# Designing a nanobody against PTS sugar transporter subunit IIA

The target is PTS sugar transporter subunit IIA from Eubacteriaceae.

Target sequence: MDEKIEEVFHDVLLLSDIKTKEEVIKKMSDYLLDKGYITDEYYLATIERETIFPTGLPTKPIGTAIPHSEAENVVKPAVILAVLNNTVKFSDMSNRENEIDVGIVFLMALKGENNQINYLRNIADFCKEEENVLKIYNSKCKKEAMVIFSEEILMQST

Starting nanobody, numbered sequentially along the chain: QVQLVESGGGLVQAGGSLRLSCAASGYISSSYNMGWFRQAPGKEREGVAAMLPVFGITLYADSVKGRFTISRDKGKNTVYLQMDSLKPEDTATYYCAASNSLDFELRPDQWGQGTQVTVSS

Modelled complex:
Amino acid sequence: MDEKIEEVFHDVLLLSDIKTKEEVIKKMSDYLLDKGYITDEYYLATIERETIFPTGLPTKPIGTAIPHSEAENVVKPAVILAVLNNTVKFSDMSNRENEIDVGIVFLMALKGENNQINYLRNIADFCKEEENVLKIYNSKCKKEAMVIFSEEILMQST
Amino acid sequence: QVQLVESGGGLVQAGGSLRLSCAASGYISSSYNMGWFRQAPGKEREGVAAMLPVFGITLYADSVKGRFTISRDKGKNTVYLQMDSLKPEDTATYYCAASNSLDFELRPDQWGQGTQVTVSS
Repeated sequence: MDEKIEEVFHDVLLLSDIKTKEEVIKKMSDYLLDKGYITDEYYLATIERETIFPTGLPTKPIGTAIPHSEAENVVKPAVILAVLNNTVKFSDMSNRENEIDVGIVFLMALKGENNQINYLRNIADFCKEEENVLKIYNSKCKKEAMVIFSEEILMQST
Repeated sequence: QVQLVESGGGLVQAGGSLRLSCAASGYISSSYNMGWFRQAPGKEREGVAAMLPVFGITLYADSVKGRFTISRDKGKNTVYLQMDSLKPEDTATYYCAASNSLDFELRPDQWGQGTQVTVSS
């Protein structure tokens, strides 16, 4: 039996001067597309989904968002984190009429068998604590943010 | 595999109420997304209400906000849809759904067989 377990790719992007949620999602999607994790339909599908089913969460002191697309637009699983030096507006997941200032974005390119709810629970649990949100938002370099993302949020072993 | 079984559908006059139940046979984690979809004849299936327990959020379609309430029994793996102030346009087959994925709002993994709700004018 040839059993290949796909590893979940993860990475951190430190982004500056982002103006809109579409721009941050585009940069994150282009990154994954270039590496072969998603199809070229992924970006537009994610934007359409975000408009209908927004993913903004009013975490403190900075909001978070978890944009994603359907599994059919995912080639290989990946979860990436963007940390902005500013904020952009996302609609509130629970009330689309409200807007949230988001500085931390998780792009979730996962397939059904990747146990997606555990990733969501880890993100939600981490982001409930203001100290944790501040820790990752104020990361000084990619290396620092990557340690937090990999070890404290994703809890991935080697 | 989990089997979802809906009950509580029926015929009701406009303005009336119904309470739908969805029982899961087998284990569904309390973290799973669960909800209700509906499909009228000749129309596409649409989301009605959802519980996203990881975030502590409930969601409703605009057409049912203020009239429908989703809830869950903690110890029973049972999800309910309380439907008040029913209108003829609420007539549809109502499906319970569950998923452990980010795709819940569009394509849940697990579906019940459906229960018919008919609202007469």

Every structure and outcome here is a computed prediction, untested by experiment.

## CDR2 and CDR3 beside the target's S94 and F53

Does the E105Q variant retain less affinity than the starting nanobody? No, it is predicted to hold more. In CDR3, E105 forms a salt bridge with the target's R49 and rests against its F53. Glutamine, similar in size but neutral, keeps the F53 contact and gives up the bridge. The contacts alone don't explain the gain, though a salt bridge may fail to repay the cost of pulling a charge away from water. This design becomes the incumbent, the one to beat.

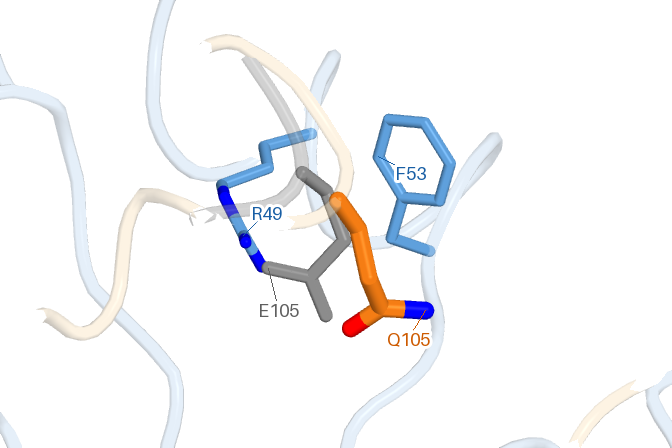
E105Q beside the target's R49 and F53, with the old side chain in gray, the new one in orange and target residues in blue. Here and below, any dashes link polar atoms that lie close in one sampled model; the text counts only contacts that most of the models share.

Would L59V/S101T/L106A count as an affinity-maturing change? Yes, predicted affinity improves. In CDR3, threonine at 101 adds a methyl group and settles against the target's Q116, which serine only grazes. Alanine at 106 keeps leucine's contact with the target's F53 but no longer reaches its E70. In CDR2, valine at 59 draws back from the target's S94. A closer fit at Q116 or less hydrophobic bulk beside E70 could help, but the replacements aren't tested separately here. All three carry forward.

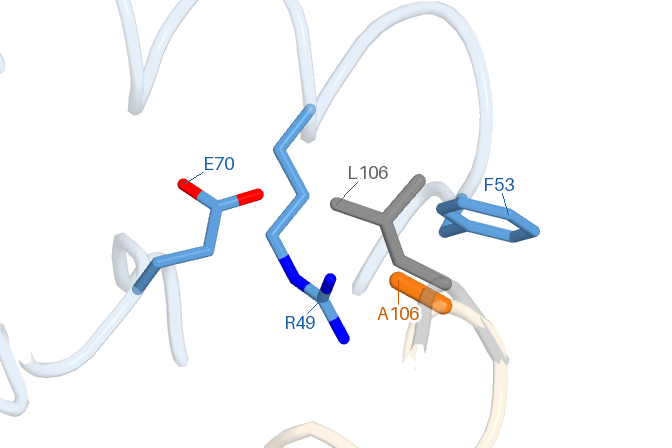
L106A with the target's R49, F53 and E70.

After T58A, does the binder attach better? No, it is predicted to attach about as before. Threonine and alanine at this CDR2 position both merely brush the target's S94, so the hydroxyl and branch of threonine seem to add little. The incumbent keeps T58.

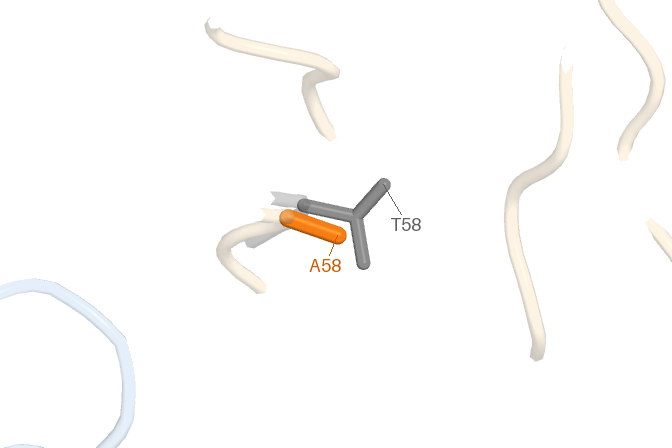
T58A, with no target residue near enough to draw.

Does A106S weaken binding? No, modelled binding looks unaffected. Serine lies against the target's F53 just as alanine does, and its added hydroxyl finds no hydrogen-bond partner on the target. Either small side chain appears adequate beside this ring, and A106 stays.

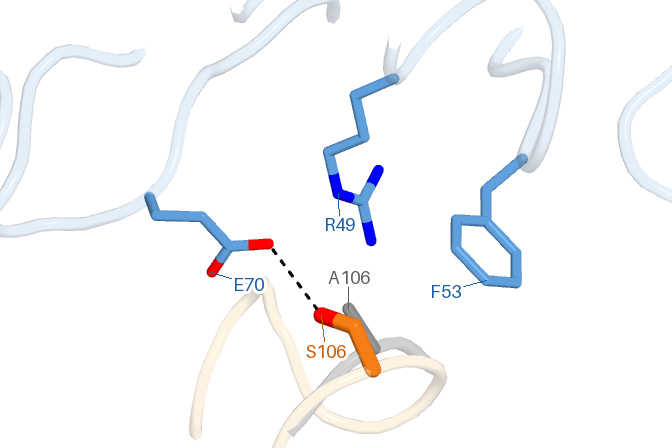
A106S near the target's R49, F53 and E70.

## CDR3 and the surface around the target's H68

Does I57Q/L102M/D103S reduce binding? Yes, predicted binding falls sharply. In the incumbent, L102 of CDR3 nestles among the target's H68, M108, L110, Q116 and L120, while its backbone hydrogen-bonds to R49, H68 and Q116. The binder's I57 in CDR2 leans on the target's M93 and S94, and its D103 makes only glancing contacts.

The variant cannot be placed reliably on the target, so its contacts are unknown. A polar glutamine and a more flexible methionine could both disturb hydrophobic packing, but no single replacement can be blamed. None is kept.

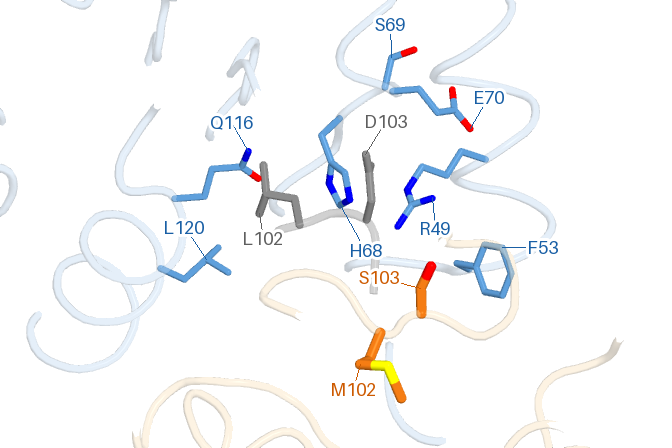
L102M and D103S laid onto the earlier design's pose, near target residues including R49, H68, E70, Q116 and L120.

Does the L102E variant retain less affinity than the incumbent? Yes, it is predicted to retain far less. No dependable bound arrangement emerges, and this time the loss belongs to one position. Leucine offers a hydrocarbon side chain to the target's M108, L110 and L120. Glutamate would bring a carboxylate into those oily surroundings, probably shedding water with little in return. The incumbent keeps L102.

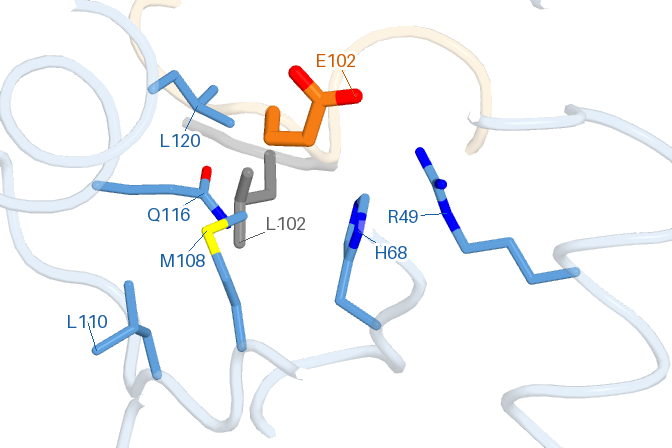
L102E among the target's R49, H68, M108, L110, Q116 and L120.

Would V59T/D103E/Q105F mature affinity? No, it erodes predicted affinity. The longer acid at binder position 103 makes a salt bridge with the target's R49 but also approaches the like charge of its E70. The binder's F105 meets the target's F53 as glutamine does, and position 59 stays peripheral.

Elsewhere, the binder's S31 gains contact with the target's I117, but L102 loses its backbone hydrogen bond to the target's H68 and its packing against M108 and Q116. Repulsion and a less well seated CDR3 may outweigh the new bridge. The incumbent stands.

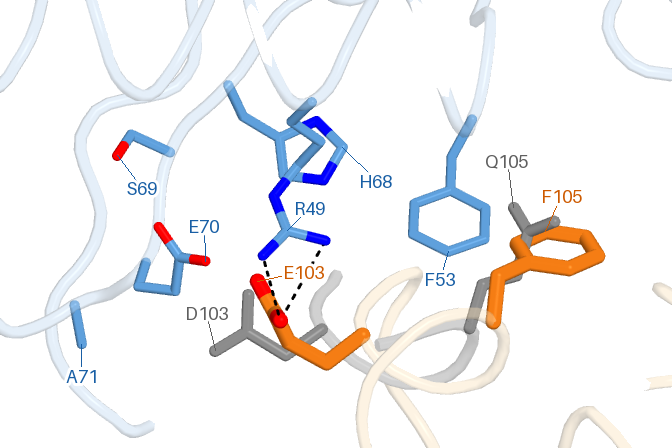
D103E and Q105F with target residues including R49, F53, H68 and E70.

Does the binder attach better after L102G/R107F? No, it is expected to attach far less well. Glycine has no side chain, and leucine's network of packing and backbone hydrogen bonds dwindles to faint contact with the target's I117 and L120. Further along CDR3, R107 lies against the target's E70 and forms a salt bridge with its E72, whereas phenylalanine finds no lasting partner.

The binder's T101 also slips off the target's Q116, although D103 gains a hydrogen bond to the target's H68. Both replacements remove plausible anchors, and neither is kept.

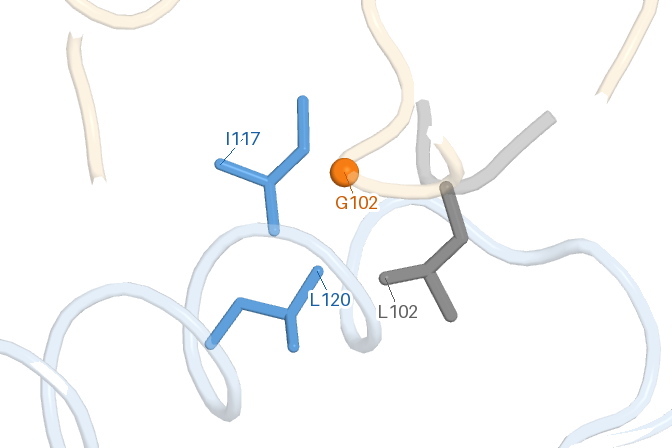
L102G near the target's I117 and L120, with the old binder laid onto the new pose.

## CDR1, CDR2 and the target's M93 and R121

Does Y32T/L52I weaken binding? No, it strengthens predicted binding. Neither tyrosine nor threonine at position 32 in CDR1 touches the target consistently. In CDR2, isoleucine at 52 makes lighter contact with the target's M93 than leucine does. These contacts don't account for the improvement. The new residues both branch close to the backbone and might favor a useful loop shape, but that is conjecture. Both join the incumbent.

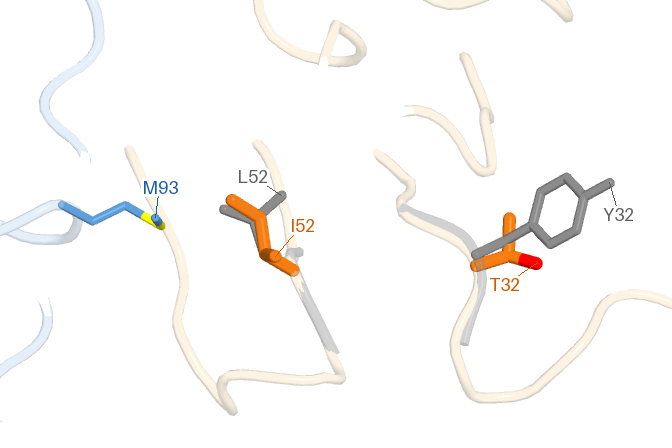
L52I and Y32T, shown with the target's M93.

Does T58L reduce binding? No, computed binding holds. Leucine is larger and more hydrophobic than threonine, yet it too only skims the target's S94. Together with the alanine result, this suggests that the side chain at 58 has little say in the interface. T58 remains.

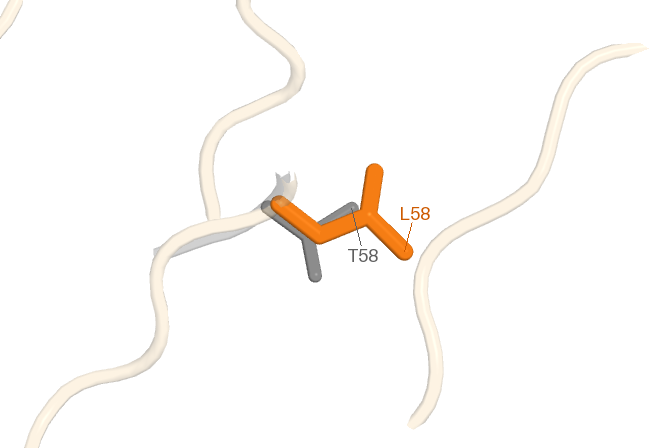
T58L, with no target residue within drawing distance.

Does the S31R/I57Y/N100H variant retain less affinity? Yes, much less in the prediction. In the incumbent, S31 of CDR1 hydrogen-bonds to the target's R121, I57 fits against the target's M93 and S94, and N100 of CDR3 grazes the target's Q116 and I117. The variant's placement is too uncertain to read contacts from. Arginine at 31 would put a positive charge near R121, and tyrosine might crowd the M93 loop, but their effects can't be separated from each other or from the histidine's. The design is set aside.

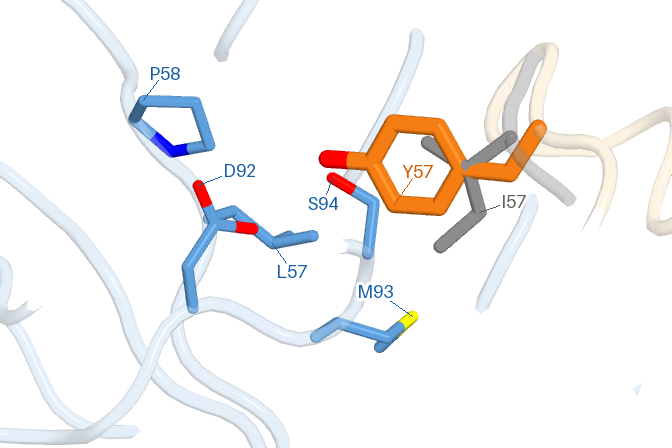
I57Y beside the target's L57, P58, D92, M93 and S94.

## CDR3 between the target's Q116 and R49

Would N100S/T101S be an affinity-maturing change? No, modelled affinity declines. Serine at 100 keeps asparagine's light touch on the target's Q116 and I117. At 101, removing threonine's methyl group loosens the contact with Q116. That is the visible loss, but the shorter side chain at 100 could also matter, perhaps through loop shape. The incumbent keeps N100 and T101.

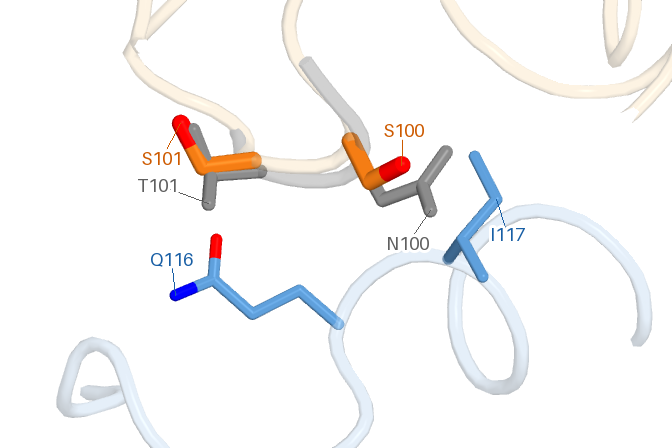
N100S and T101S next to the target's Q116 and I117.

After F55I/L102N/D103E, does the binder attach better? No, its predicted attachment is far poorer. In CDR2, F55 spreads its ring across a hydrophobic patch formed by the target's L57, I66, M93, L120 and A124. The binder's L102 also reaches L120, and in this incumbent D103 forms a salt bridge with the target's R49.

The variant yields no trustworthy complex. Isoleucine would probably cover less of the patch, polar asparagine seems a poor stand-in for leucine, and glutamate would shift the charge at 103. Any of these may contribute, and all are dropped.

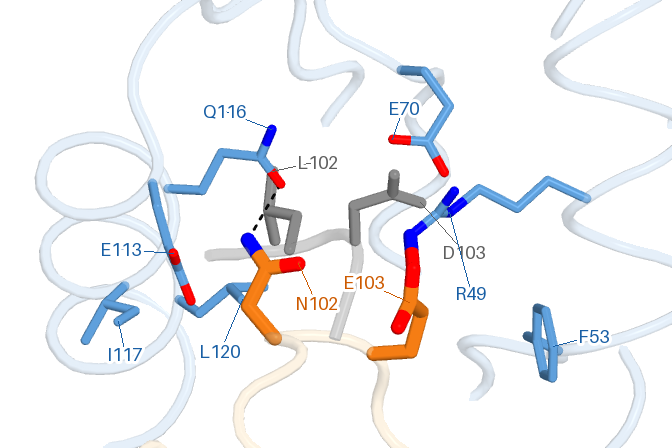
L102N and D103E with target residues including R49, F53, E70, Q116 and L120.

Does T101S/A106E weaken binding? No, predicted binding is about the same. Serine again eases away from the target's Q116, while the binder's N100 gains contact with the target's I117. Glutamate at 106 stays against the target's F53 and forms a salt bridge with its R49, but the binder's D103 loses its own bridge to that arginine. This looks like an exchange of partners with no net gain. T101S may cost little by itself or be compensated here. The incumbent is unchanged.

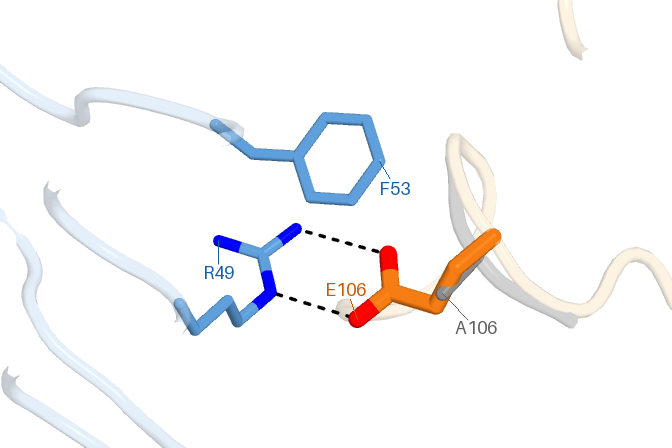
A106E alongside the target's R49 and F53.

Does D103S reduce binding? Yes, it reduces predicted binding. Aspartate's salt bridge with the target's R49 gives way to a hydrogen bond between serine and the target's E70. Because this replacement comes alone, it shows a preference for aspartate over serine at 103, plausibly because the new bond is worth less than the charge pair. D103 stays.

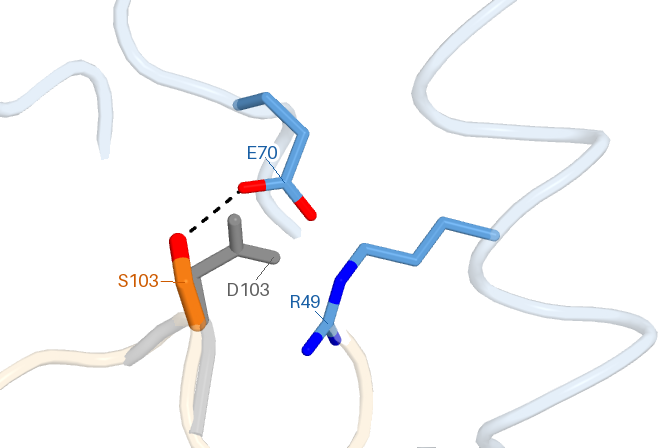
D103S with the target's R49 and E70.

## Along the target's helix from Q116 to A124

Does the S31N/T58F/L102F variant retain less affinity than the incumbent? Yes, it is computed to retain less. Asparagine at 31 loses serine's hydrogen bond to the target's R121, and phenylalanine at 58 still hardly reaches the target's S94. At 102, phenylalanine preserves contact with the target's H68, M108, Q116 and L120, but the backbone hydrogen bond to H68 disappears. The site seems able to hold a ring, perhaps at the price of shifting the backbone. Either lost bond could contribute, and the design is not kept.

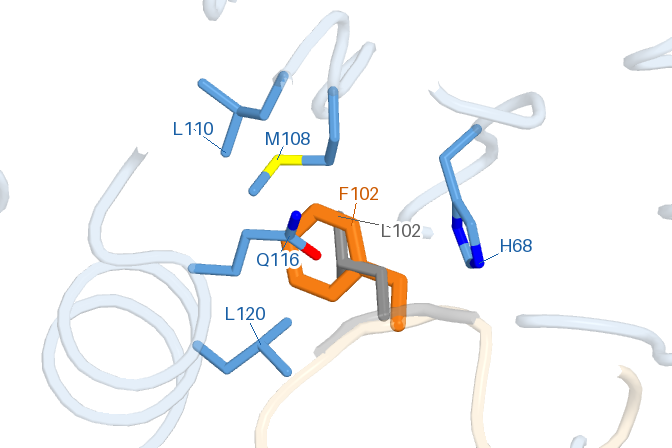
L102F among the target's H68, M108, L110, Q116 and L120.

Would S31V/I52D/F55L mature affinity? No, it severely erodes predicted affinity. With no credible bound position for the variant, only the old contacts offer clues. Valine at 31 lacks serine's hydroxyl for bonding to the target's R121, aspartate at 52 would put a charge near the target's M93, and leucine at 55 offers less surface to the hydrophobic patch than phenylalanine. Their shares of the loss are unknown, and the incumbent stands.

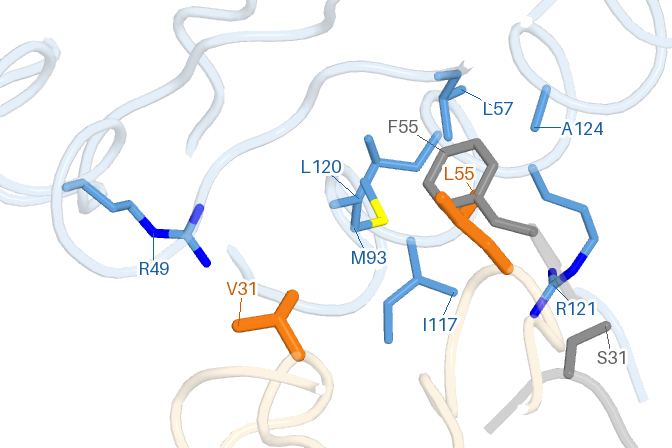
F55L and S31V with target residues including L57, M93, L120, R121 and A124.

## The whole interface

The best design overall is Y32T/L52I/L59V/S101T/E105Q/L106A. It is predicted to bind far better than the starting nanobody, with moderate confidence in the modelled interface.

Final sequence: QVQLVESGGGLVQAGGSLRLSCAASGYISSSTNMGWFRQAPGKEREGVAAMIPVFGITVYADSVKGRFTISRDKGKNTVYLQMDSLKPEDTATYYCAASNTLDFQARPDQWGQGTQVTVSS

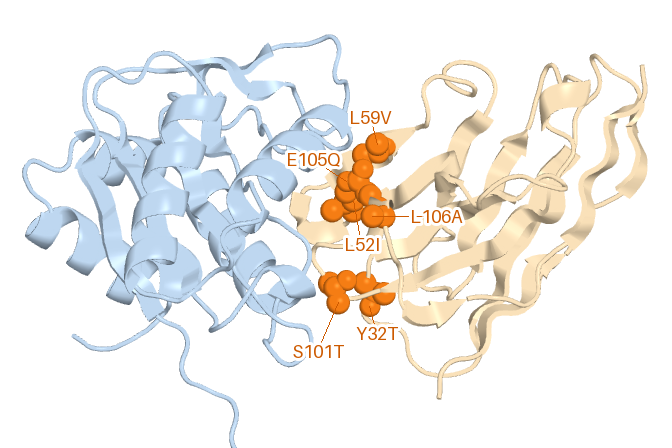
The final complex, with the target in pale blue, the binder in pale orange and side chains that differ from the start as orange spheres.

The predictions favor a hydrophobic center built on the binder's L102 and F55, which both meet the target's L120. Leucine at 102 combines side-chain packing with backbone hydrogen bonds to the target's R49, H68 and Q116. Every design that replaces it fares worse, although only glutamate is tested alone. The binder's F55 covers the neighboring patch, flanked by V54 and I57. Support for F55 and I57 comes from contacts and combined replacements, and for V54 from contacts only.

Around that center, the favored binder has a small hydrogen-bonding serine at 31 for the target's R121, aspartate at 103 for its R49 and, less certainly, threonine at 101 against its Q116. Beside the target's F53, neutral glutamine is preferred to glutamate at binder position 105, and alanine or serine suffices at 106. Position 58 is tolerant, while T32 and I52 help as a pair for reasons the contacts don't reveal.

The predictions argue against burying an acid at 102 and, more tentatively, against shrinking F55, replacing S31 or lengthening the acid at 103 toward the target's E70. A new salt bridge is no assurance of better predicted binding, especially when it displaces another or comes with a looser fit at the binder's L102.